Designing a minibinder against a bacterial 2'-5' RNA ligase

The target is the 2'-5' RNA ligase from Lentilactobacillus, or possibly one domain of it.

Target sequence: MMRSILIFPKLKNIELIQDVRKEIDPLYPHIRPHISLVFPFDSAAPDHDLIDQLSTTLASFPSFDATFSRVTGDPRSGYIWLAANKGRAEIQSIHDQLYSNPLLAPFKRNDLPYIPHITIGQVQSRKQAQIEISKLQLKGFHCSTRINTVSIERILESDDSDEFYQQKLI

Starting binder sequence: RRRRRRSRLFRRMLRAYELAQRFMGRGSPEIAAFRRTLDRIEAGELSEDEQADSFLAFLNSVRAAGPGRLLRMLFF

Here is the predicted structure of the unmutated complex.
Amino acid sequence: MMRSILIFPKLKNIELIQDVRKEIDPLYPHIRPHISLVFPFDSAAPDHDLIDQLSTTLASFPSFDATFSRVTGDPRSGYIWLAANKGRAEIQSIHDQLYSNPLLAPFKRNDLPYIPHITIGQVQSRKQAQIEISKLQLKGFHCSTRINTVSIERILESDDSDEFYQQKLI
Amino acid sequence: RRRRRRSRLFRRMLRAYELAQRFMGRGSPEIAAFRRTLDRIEAGELSEDEQADSFLAFLNSVRAAGPGRLLRMLFF
């Protein structure tokens, strides 16, 4: 069963992000803008075990403000994203606490540094990625939100996101 | 021969290879070609830029022919 744990940020200017994703993000039709906390994993763990772990881990985690304004990415994989500024440490802390749990620890990535971000594109060459990053940096993206909810999704056979649980922060 | 420290990029490519075998099958021509690329990297035959280009070529083949669930697992 393919699942992930993520934030779906509520952004006033979300359409600026969606306009970019429509052109260069193949995930645009499948999932709305999001911040990954636990990357997609395949496991047999029951949904209620994941829900209980999420609830226990975040029971006393305070809501916080976050901003996303820096366009960068990983040109070597063709990825383009908005990196977190304000709220980066809090997002990192949630990520670290979730992966410290034995249910999730086996799926922790050691091949990639964790950079809190919202993906906005996936392109097919390093040169295209560098060009797109430079173009988008000139647009001056600035997205602000208050993060008060962490979600669990199921990734369906259609590749669509099915958000089936929401954990409120305090 | 001393064991070389594997680069972060090479570790990403190894993980991608292991996952792709589960979703695309071990007999897939794309998997076989990628295995040969990994062998050439271990032999010191590819620059970092060539490794990155080869990884992106593999990702593009997954985007074209593989299940989208594999793409979700290959990226953060």
């Amino acid at each position: 069963m393919m699942r992930s744990i993520l934030i779906f940020p509520k952004l006033k200017n979300i359409e600026l992000i969606q306009d970019v994703r429509k052109e260069i993000d193949p995930l645009y039709p499948h999932i709305r803008p999001h911040i990954s906390l636990v990357f997609p994993f395949d496991s047999a763990a029951p949904d209620h075990d994941l829900i209980d772990q999420l609830s226990t881990t975040l029971a006393s985690f305070p809501s916080f403000d976050a901003t996303f304004s820096r366009v960068t990415g990983d040109p070597r994989s063709g990825y383009i994203w908005l990196a977190a500024n304000k709220g980066r440490a809090e997002i990192q802390s949630i990520h670290d606490q979730l992966y410290s749990n034995p249910l999730l620890a086996p799926f922790k990535r050691n091949d990639l540094p964790y950079i809190p971000h919202i993906t906005i594109g996936q392109v097919q060459s390093r040169k295209q990625a560098q060009i797109e990053i430079s173009k988008l940096q000139l647009k001056g993206f600035h997205c602000s939100t208050r993060i008060n909810t962490v979600s669990i999704e199921r990734i369906l056979e259609s590749d669509d996101s099915d958000e089936f649980y929401q954990q409120k922060l305090i | 021969r001393r064991r070389r420290r594997r680069s972060r990029l090479f570790r990403r490519m190894l993980r991608a290879y292991e996952l792709a075998q589960r979703f695309m099958g071990r007999g897939s021509p794309e998997i076989a070609a990628f295995r040969r690329t990994l062998d050439r990297i271990e032999a010191g035959e590819l620059s970092e830029d060539e490794q990155a280009d080869s990884f992106l070529a593999f990702l593009n083949s997954v985007r074209a022919a593989g299940p989208g669930r594999l793409l979700r697992m290959l990226f953060f």

The structures and the outcomes described here were all computed, and none of the binding was measured.

The first design made three mutations to the parent, which at this point was the starting binder: E48→Q/M73→K/F76→L. Predicted binding was weaker, so the parent stayed. On helix 3, E48 had formed a salt bridge with the target's R76, and Q48 kept only a hydrogen bond. On helix 4, M73 had packed against the target's M2 and F41; K73 kept M2, lost F41 and paired with the target's D42. In the C-terminal loop, L76 held on to Y79, W81 and L112 of the target but lost F39 and H117. A likely factor is that leucine is smaller than phenylalanine and covers less surface, though the three mutations cannot be separated.

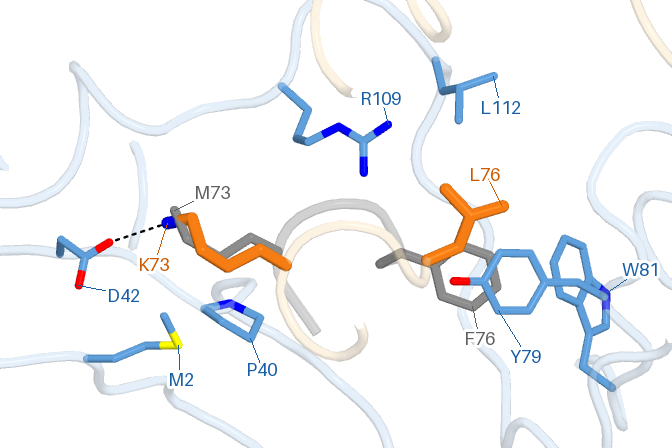
F76→L and M73→K near the target's M2, D42, Y79, W81 and L112, with the old side chains gray, the new ones orange and the target's residues blue. These views use one predicted model apiece and draw its polar contacts as dashes; a bond that most other predictions lack is treated as absent in the text.

The next design returned to the same parent and combined R8→K/F55→L/F76→L. Its predicted affinity was about the same, and the parent was kept. On helix 1, R8 had packed against the target's D111 and P113, while K8 only grazed D111. F55, on helix 3, had made slight contact with R76 and S77, and L55 made none that lasted. L76 again lost F39 but gained backbone hydrogen bonds to the target's H117 and T119. Those bonds may have offset the lost packing. F76→L was therefore tolerated in this company, which hints that E48→Q or M73→K mattered more in the previous design.

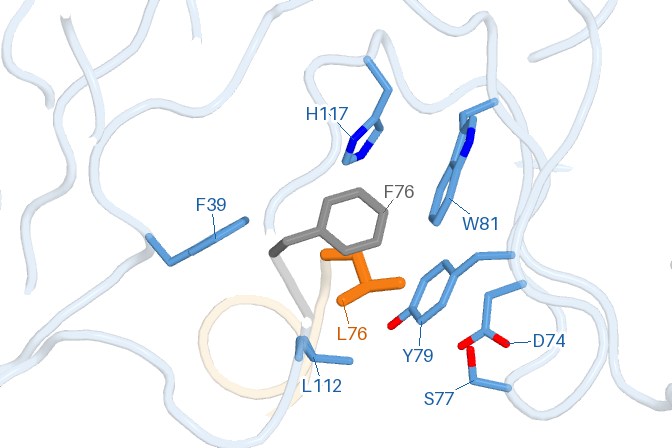
F76→L beside the target's F39, Y79, W81, L112 and H117.

Two mutations followed, R12→Y/D53→T. Together they were predicted to impair binding, and the parent did not change. R12, in the middle of helix 1, had formed a salt bridge with the target's D74 and packed on D111 and L112, despite lying close to the like-charged R109. Y12 kept only L112. On helix 3, D53 had formed a salt bridge with the target's R126, which T53 merely brushed. Neither tyrosine nor threonine carries a charge, so the loss of two salt bridges is a plausible reason.

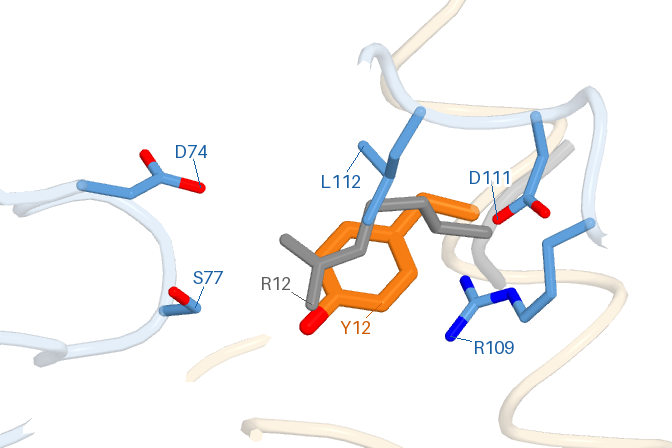
R12→Y near the target's D74, R109, D111 and L112.

R63→I/R72→I put isoleucine at two arginine positions. Predicted binding was much weaker, and the parent was retained. R63, near the end of helix 3, had only light contact with the target's Q122. R72, on helix 4, had done more: it packed on L27, P40 and I155 and formed a salt bridge with E153. The model could not place this variant reliably, so its new contacts cannot be read. Isoleucine is uncharged and cannot pair with E153, which may have contributed.

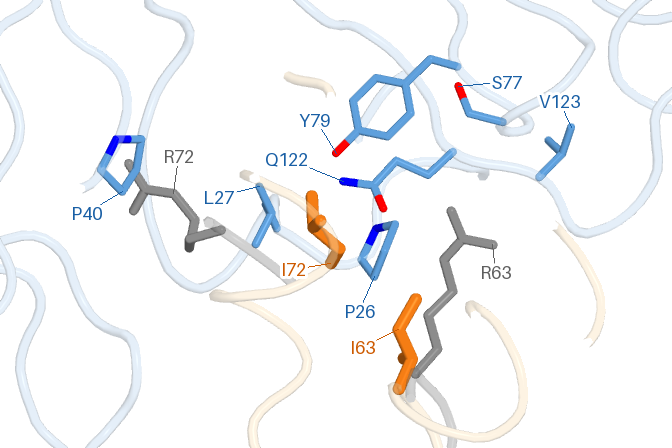
R72→I and R63→I, with the variant laid onto the earlier design's pose, near the target's L27, P40 and Q122.

A gentler pair came next, L9→I/F75→Y. Predicted affinity was essentially unchanged, and the parent stayed in place. On helix 1, residue 9 only skimmed the target's R76 both before and after. In the C-terminal loop, F75 had packed on the target's Y79; Y75 did the same and also reached Q122. Tyrosine keeps the aromatic ring of phenylalanine, which fits the small effect.

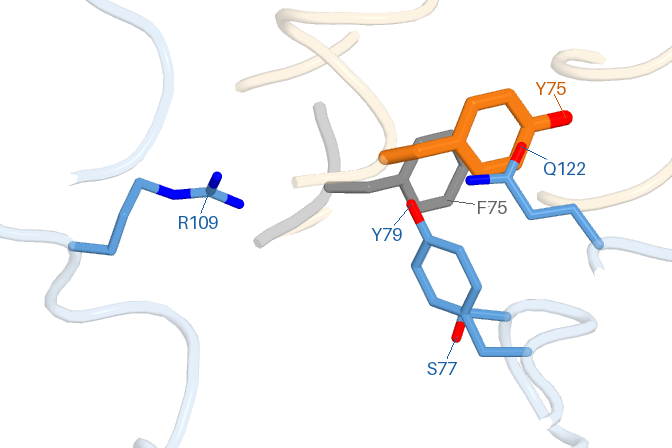
F75→Y beside the target's Y79, R109 and Q122.

The following design carried D49→T/R63→H/L74→Y. It was predicted to bind far more weakly, so the parent was kept. On helix 3, D49 had packed against the target's R126 and formed a salt bridge with it, while R63 touched Q122 lightly. On helix 4, L74 had contributed a hydrogen bond from its own backbone to R109. No trustworthy arrangement was predicted for the variant. Threonine has no charge to offer R126, a possible part of the cause, but the blame cannot be divided among the three.

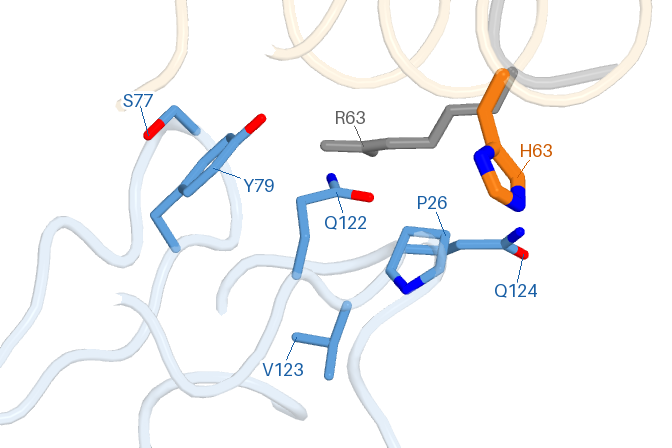
R63→H near the target's P26, Q122, V123 and Q124.

R15→M/R63→F removed two positive charges. Predicted binding was weaker, and the parent remained. R15, on helix 1, had packed on the target's R109 although the two carry like charges; M15 made only slight contact there. F63 found no lasting partner. Elsewhere, the binder's R11 lost its hydrogen bond to the backbone of N110, and R8 lost its packing on D111. Relieving a like-charge contact might have been expected to help, but any such benefit did not outweigh the losses.

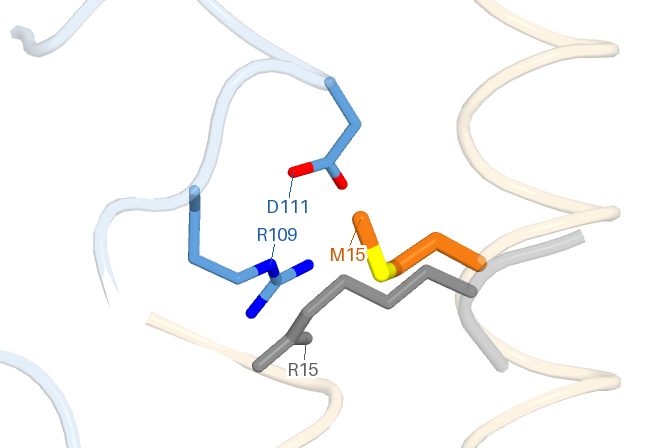
R15→M near the target's R109 and D111.

The C-terminal end was then altered at three positions, M73→F/F75→E/F76→P. Predicted binding was far stronger, and this design became the new parent, carrying all three mutations forward. F73 packed on the target's P40 as well as M2 and F41. E75 gave up F75's packing on Y79 but made hydrogen bonds to H34 and T119, plus one from its backbone to R109. P76 kept Y79 and W81, lost F39 and L112, and made a backbone hydrogen bond to H117. The polar bonds gained by E75 are a plausible source of the improvement, but the mutations were not tested singly.

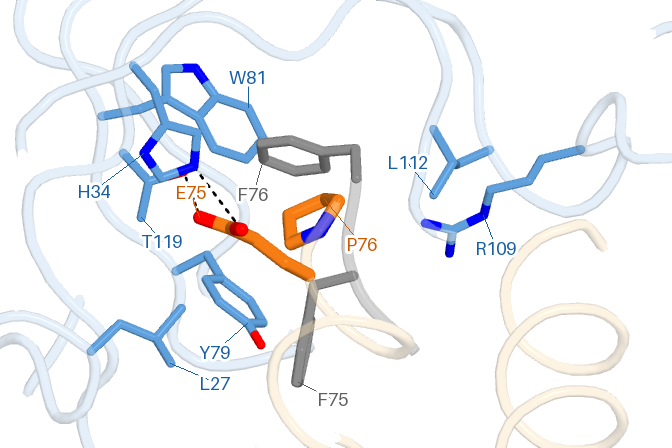
F76→P and F75→E among the target's H34, Y79, W81, R109 and T119.

From the new parent, the next design made D49→M/R69→E. Predicted affinity was much lower, and the parent was unchanged. D49 had held its salt bridge with the target's R126. R69, in the loop before helix 4, had packed on M2, I155, E157 and D159, with a backbone hydrogen bond to D159. The variant had no dependable predicted pose. Glutamate at position 69 would place a negative charge near the acidic E157 and D159, which probably suits this patch badly.

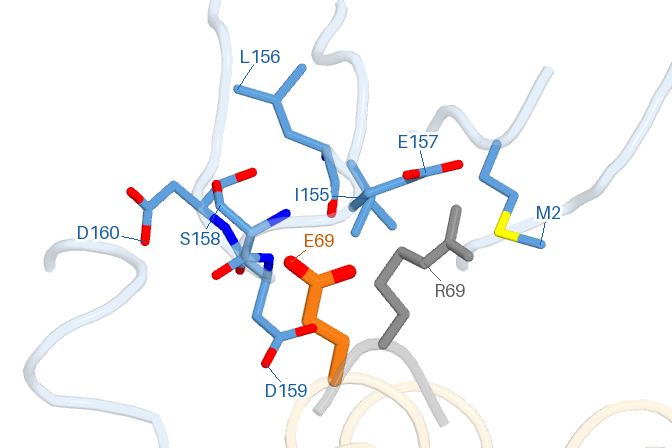
R69→E, with the variant laid onto the earlier design's pose, near the target's M2, I155, E157 and D159.

R15→K/L56→D/R69→F was tried next. Binding was predicted to be severely impaired, and the parent stood. R15 had packed on the target's R109, and R69 had occupied the patch just described. L56, on helix 3, had packed across the target's R76, S77, S125 and R126. Again the prediction was too uncertain to show what replaced these contacts. Aspartate is smaller and charged, so it could not be expected to restore leucine's nonpolar packing, though the other two mutations may also have contributed.

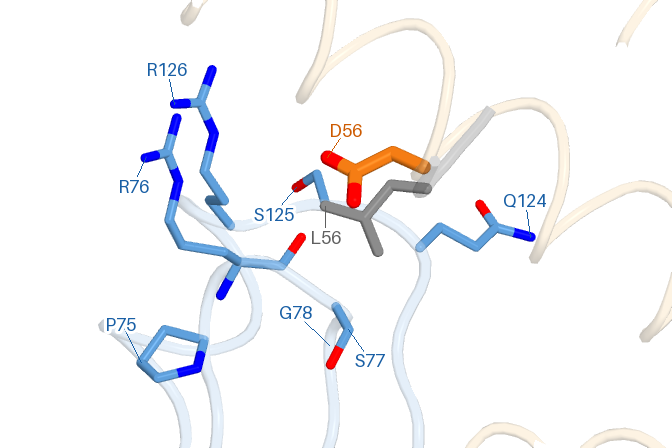
L56→D near the target's R76, S77, S125 and R126.

Three mutations affecting charge came together in R15→E/R72→E/E75→A. The design was predicted to bind less well, and the parent was kept. The whole binder shifted on the target. E15 made hydrogen bonds to the backbone of N110, D111 and L112, but lay close to the like-charged D111. E72 packed on L27 and P40 and bonded to H34, losing the salt bridge with E153. A75 packed on Y79 and lost the bonds E75 had made to H34, T119 and R109. Glutamate shares the negative charge of E153, so the lost pairing at position 72 is one likely cost.

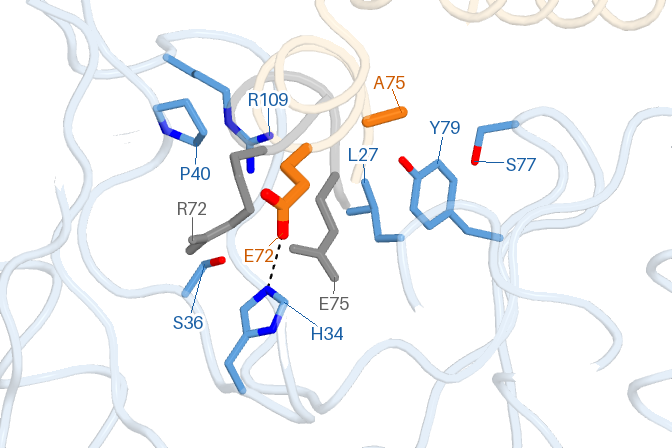
R72→E and E75→A, with the old binder laid onto the new pose, near the target's L27, H34, P40, Y79 and R109.

The next design had two mutations, R8→L/L56→I. Predicted binding was stronger, and both went into the new parent. R8 had made a hydrogen bond to the backbone of the target's L112 and packed on L112 and P113; L8 packed on D111 instead. I56 kept all of L56's contacts and added Q124. Away from the mutations, the binder's R22 gained a salt bridge with the target's D42. That new pairing of opposite charges may have helped, but neither mutation can be credited alone.

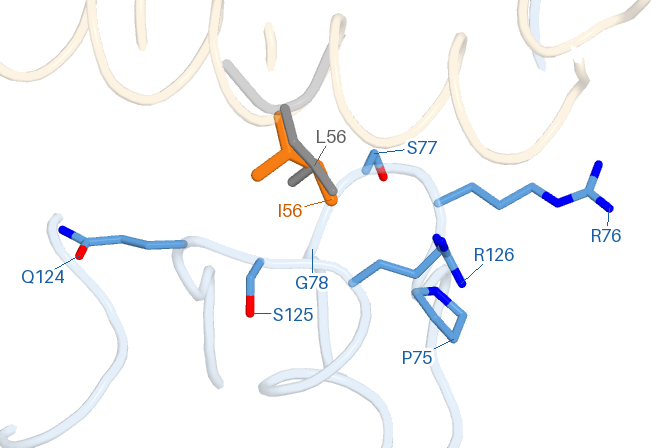
L56→I near the target's R76, S77, Q124, S125 and R126.

R11→L/G68→F was built on this parent. Predicted affinity barely differed, and the parent was kept. On helix 1, R11 had made a hydrogen bond to the backbone of N110 and packed on D111; L11 kept only the packing. In the loop before helix 4, G68 had scarcely met the target, whereas F68 packed on H30 and D159. The added aromatic contact may have balanced the lost bond.

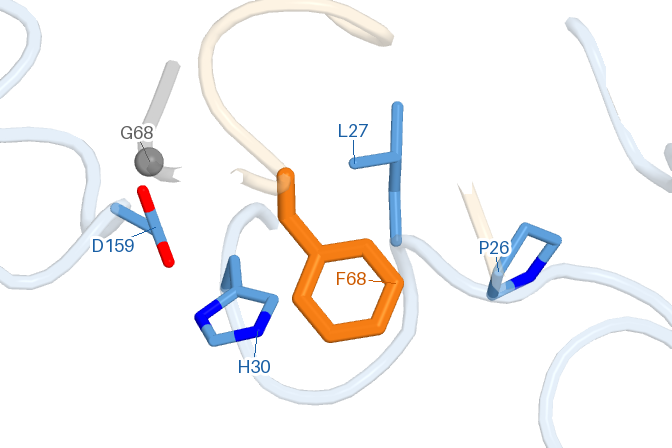
G68→F, with the old binder laid onto the new pose, near the target's L27, H30 and D159.

The design after that combined R15→L/D49→N/F73→L. Its predicted affinity was again about the same, and it did not replace the parent. L15 packed on the target's R109 and L112. N49 lost the salt bridge with R126 but still packed against it. L73 kept M2 and P40, lost F41, and gained a backbone hydrogen bond to R109. Leucine is nonpolar like phenylalanine, which may be why position 73 accepted it.

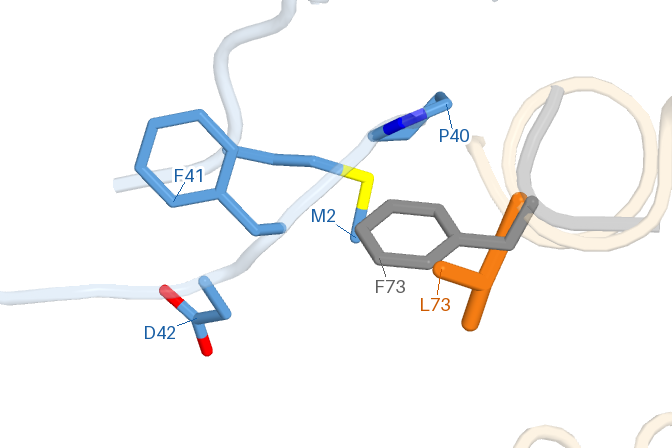
F73→L near the target's M2, P40 and F41.

The last design joined R11→H/E75→A/P76→N. Predicted binding was weaker, and the parent stayed. H11 packed on D111 but lost the hydrogen bond to the backbone of N110. A75 packed on Y79 and kept its backbone bond to R109, but lost the bonds to H34 and T119. N76 reproduced all of P76's contacts. Alanine's side chain cannot form hydrogen bonds, so position 75 is a reasonable suspect, though not a proven one.

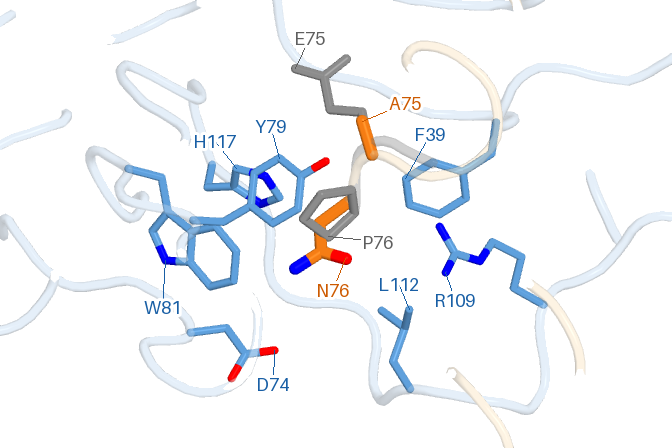
P76→N and E75→A near the target's Y79, W81, R109 and H117.

The best design overall was therefore the parent that carried R8→L, L56→I, M73→F, F75→E and F76→P. Its predicted binding was far stronger than that of the starting binder.

Final binder sequence: RRRRRRSLLFRRMLRAYELAQRFMGRGSPEIAAFRRTLDRIEAGELSEDEQADSFIAFLNSVRAAGPGRLLRFLEP

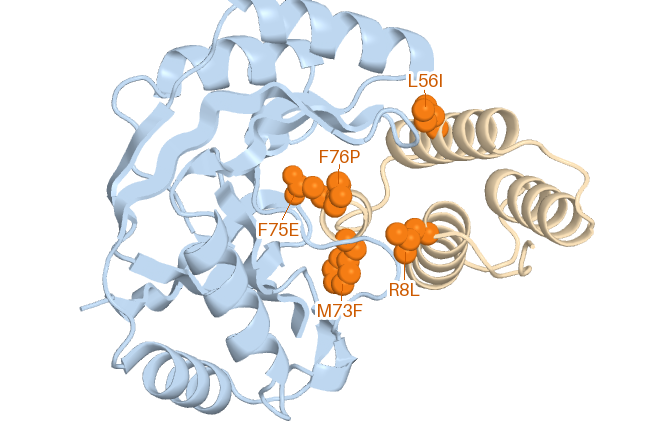
The whole final complex, with the target pale blue, the binder pale orange and the side chains that differ from the start shown as orange spheres.

Taken together, the predictions favor a binder that matches the target's charges and covers its nonpolar patches. On helix 1, they favor keeping arginine at position 12, opposite the target's D74. On helix 3, acidic residues at 48, 49 and 53 suit R76 and R126, although asparagine at 49 was tolerated in one combination. Position 56 calls for a nonpolar side chain such as leucine or isoleucine, and aspartate there is best avoided. In the loop and helix 4, arginine at 69 and 72 fits a surface that includes E157 and E153; every design that replaced either one was predicted to bind worse, always alongside other mutations. Position 73 favors a large nonpolar side chain against M2 and P40, with phenylalanine or leucine both accepted. At 75, glutamate is favored for its hydrogen bonds to H34 and T119, and both designs with alanine there had weaker predicted binding. Proline at 76 came with the largest predicted gain, but its own share is unknown. Position 15 is less clear: R15 sits near the like-charged R109, yet no replacement brought a predicted improvement. Because most mutations were tested in groups, these preferences are best treated as starting points for single-mutation tests.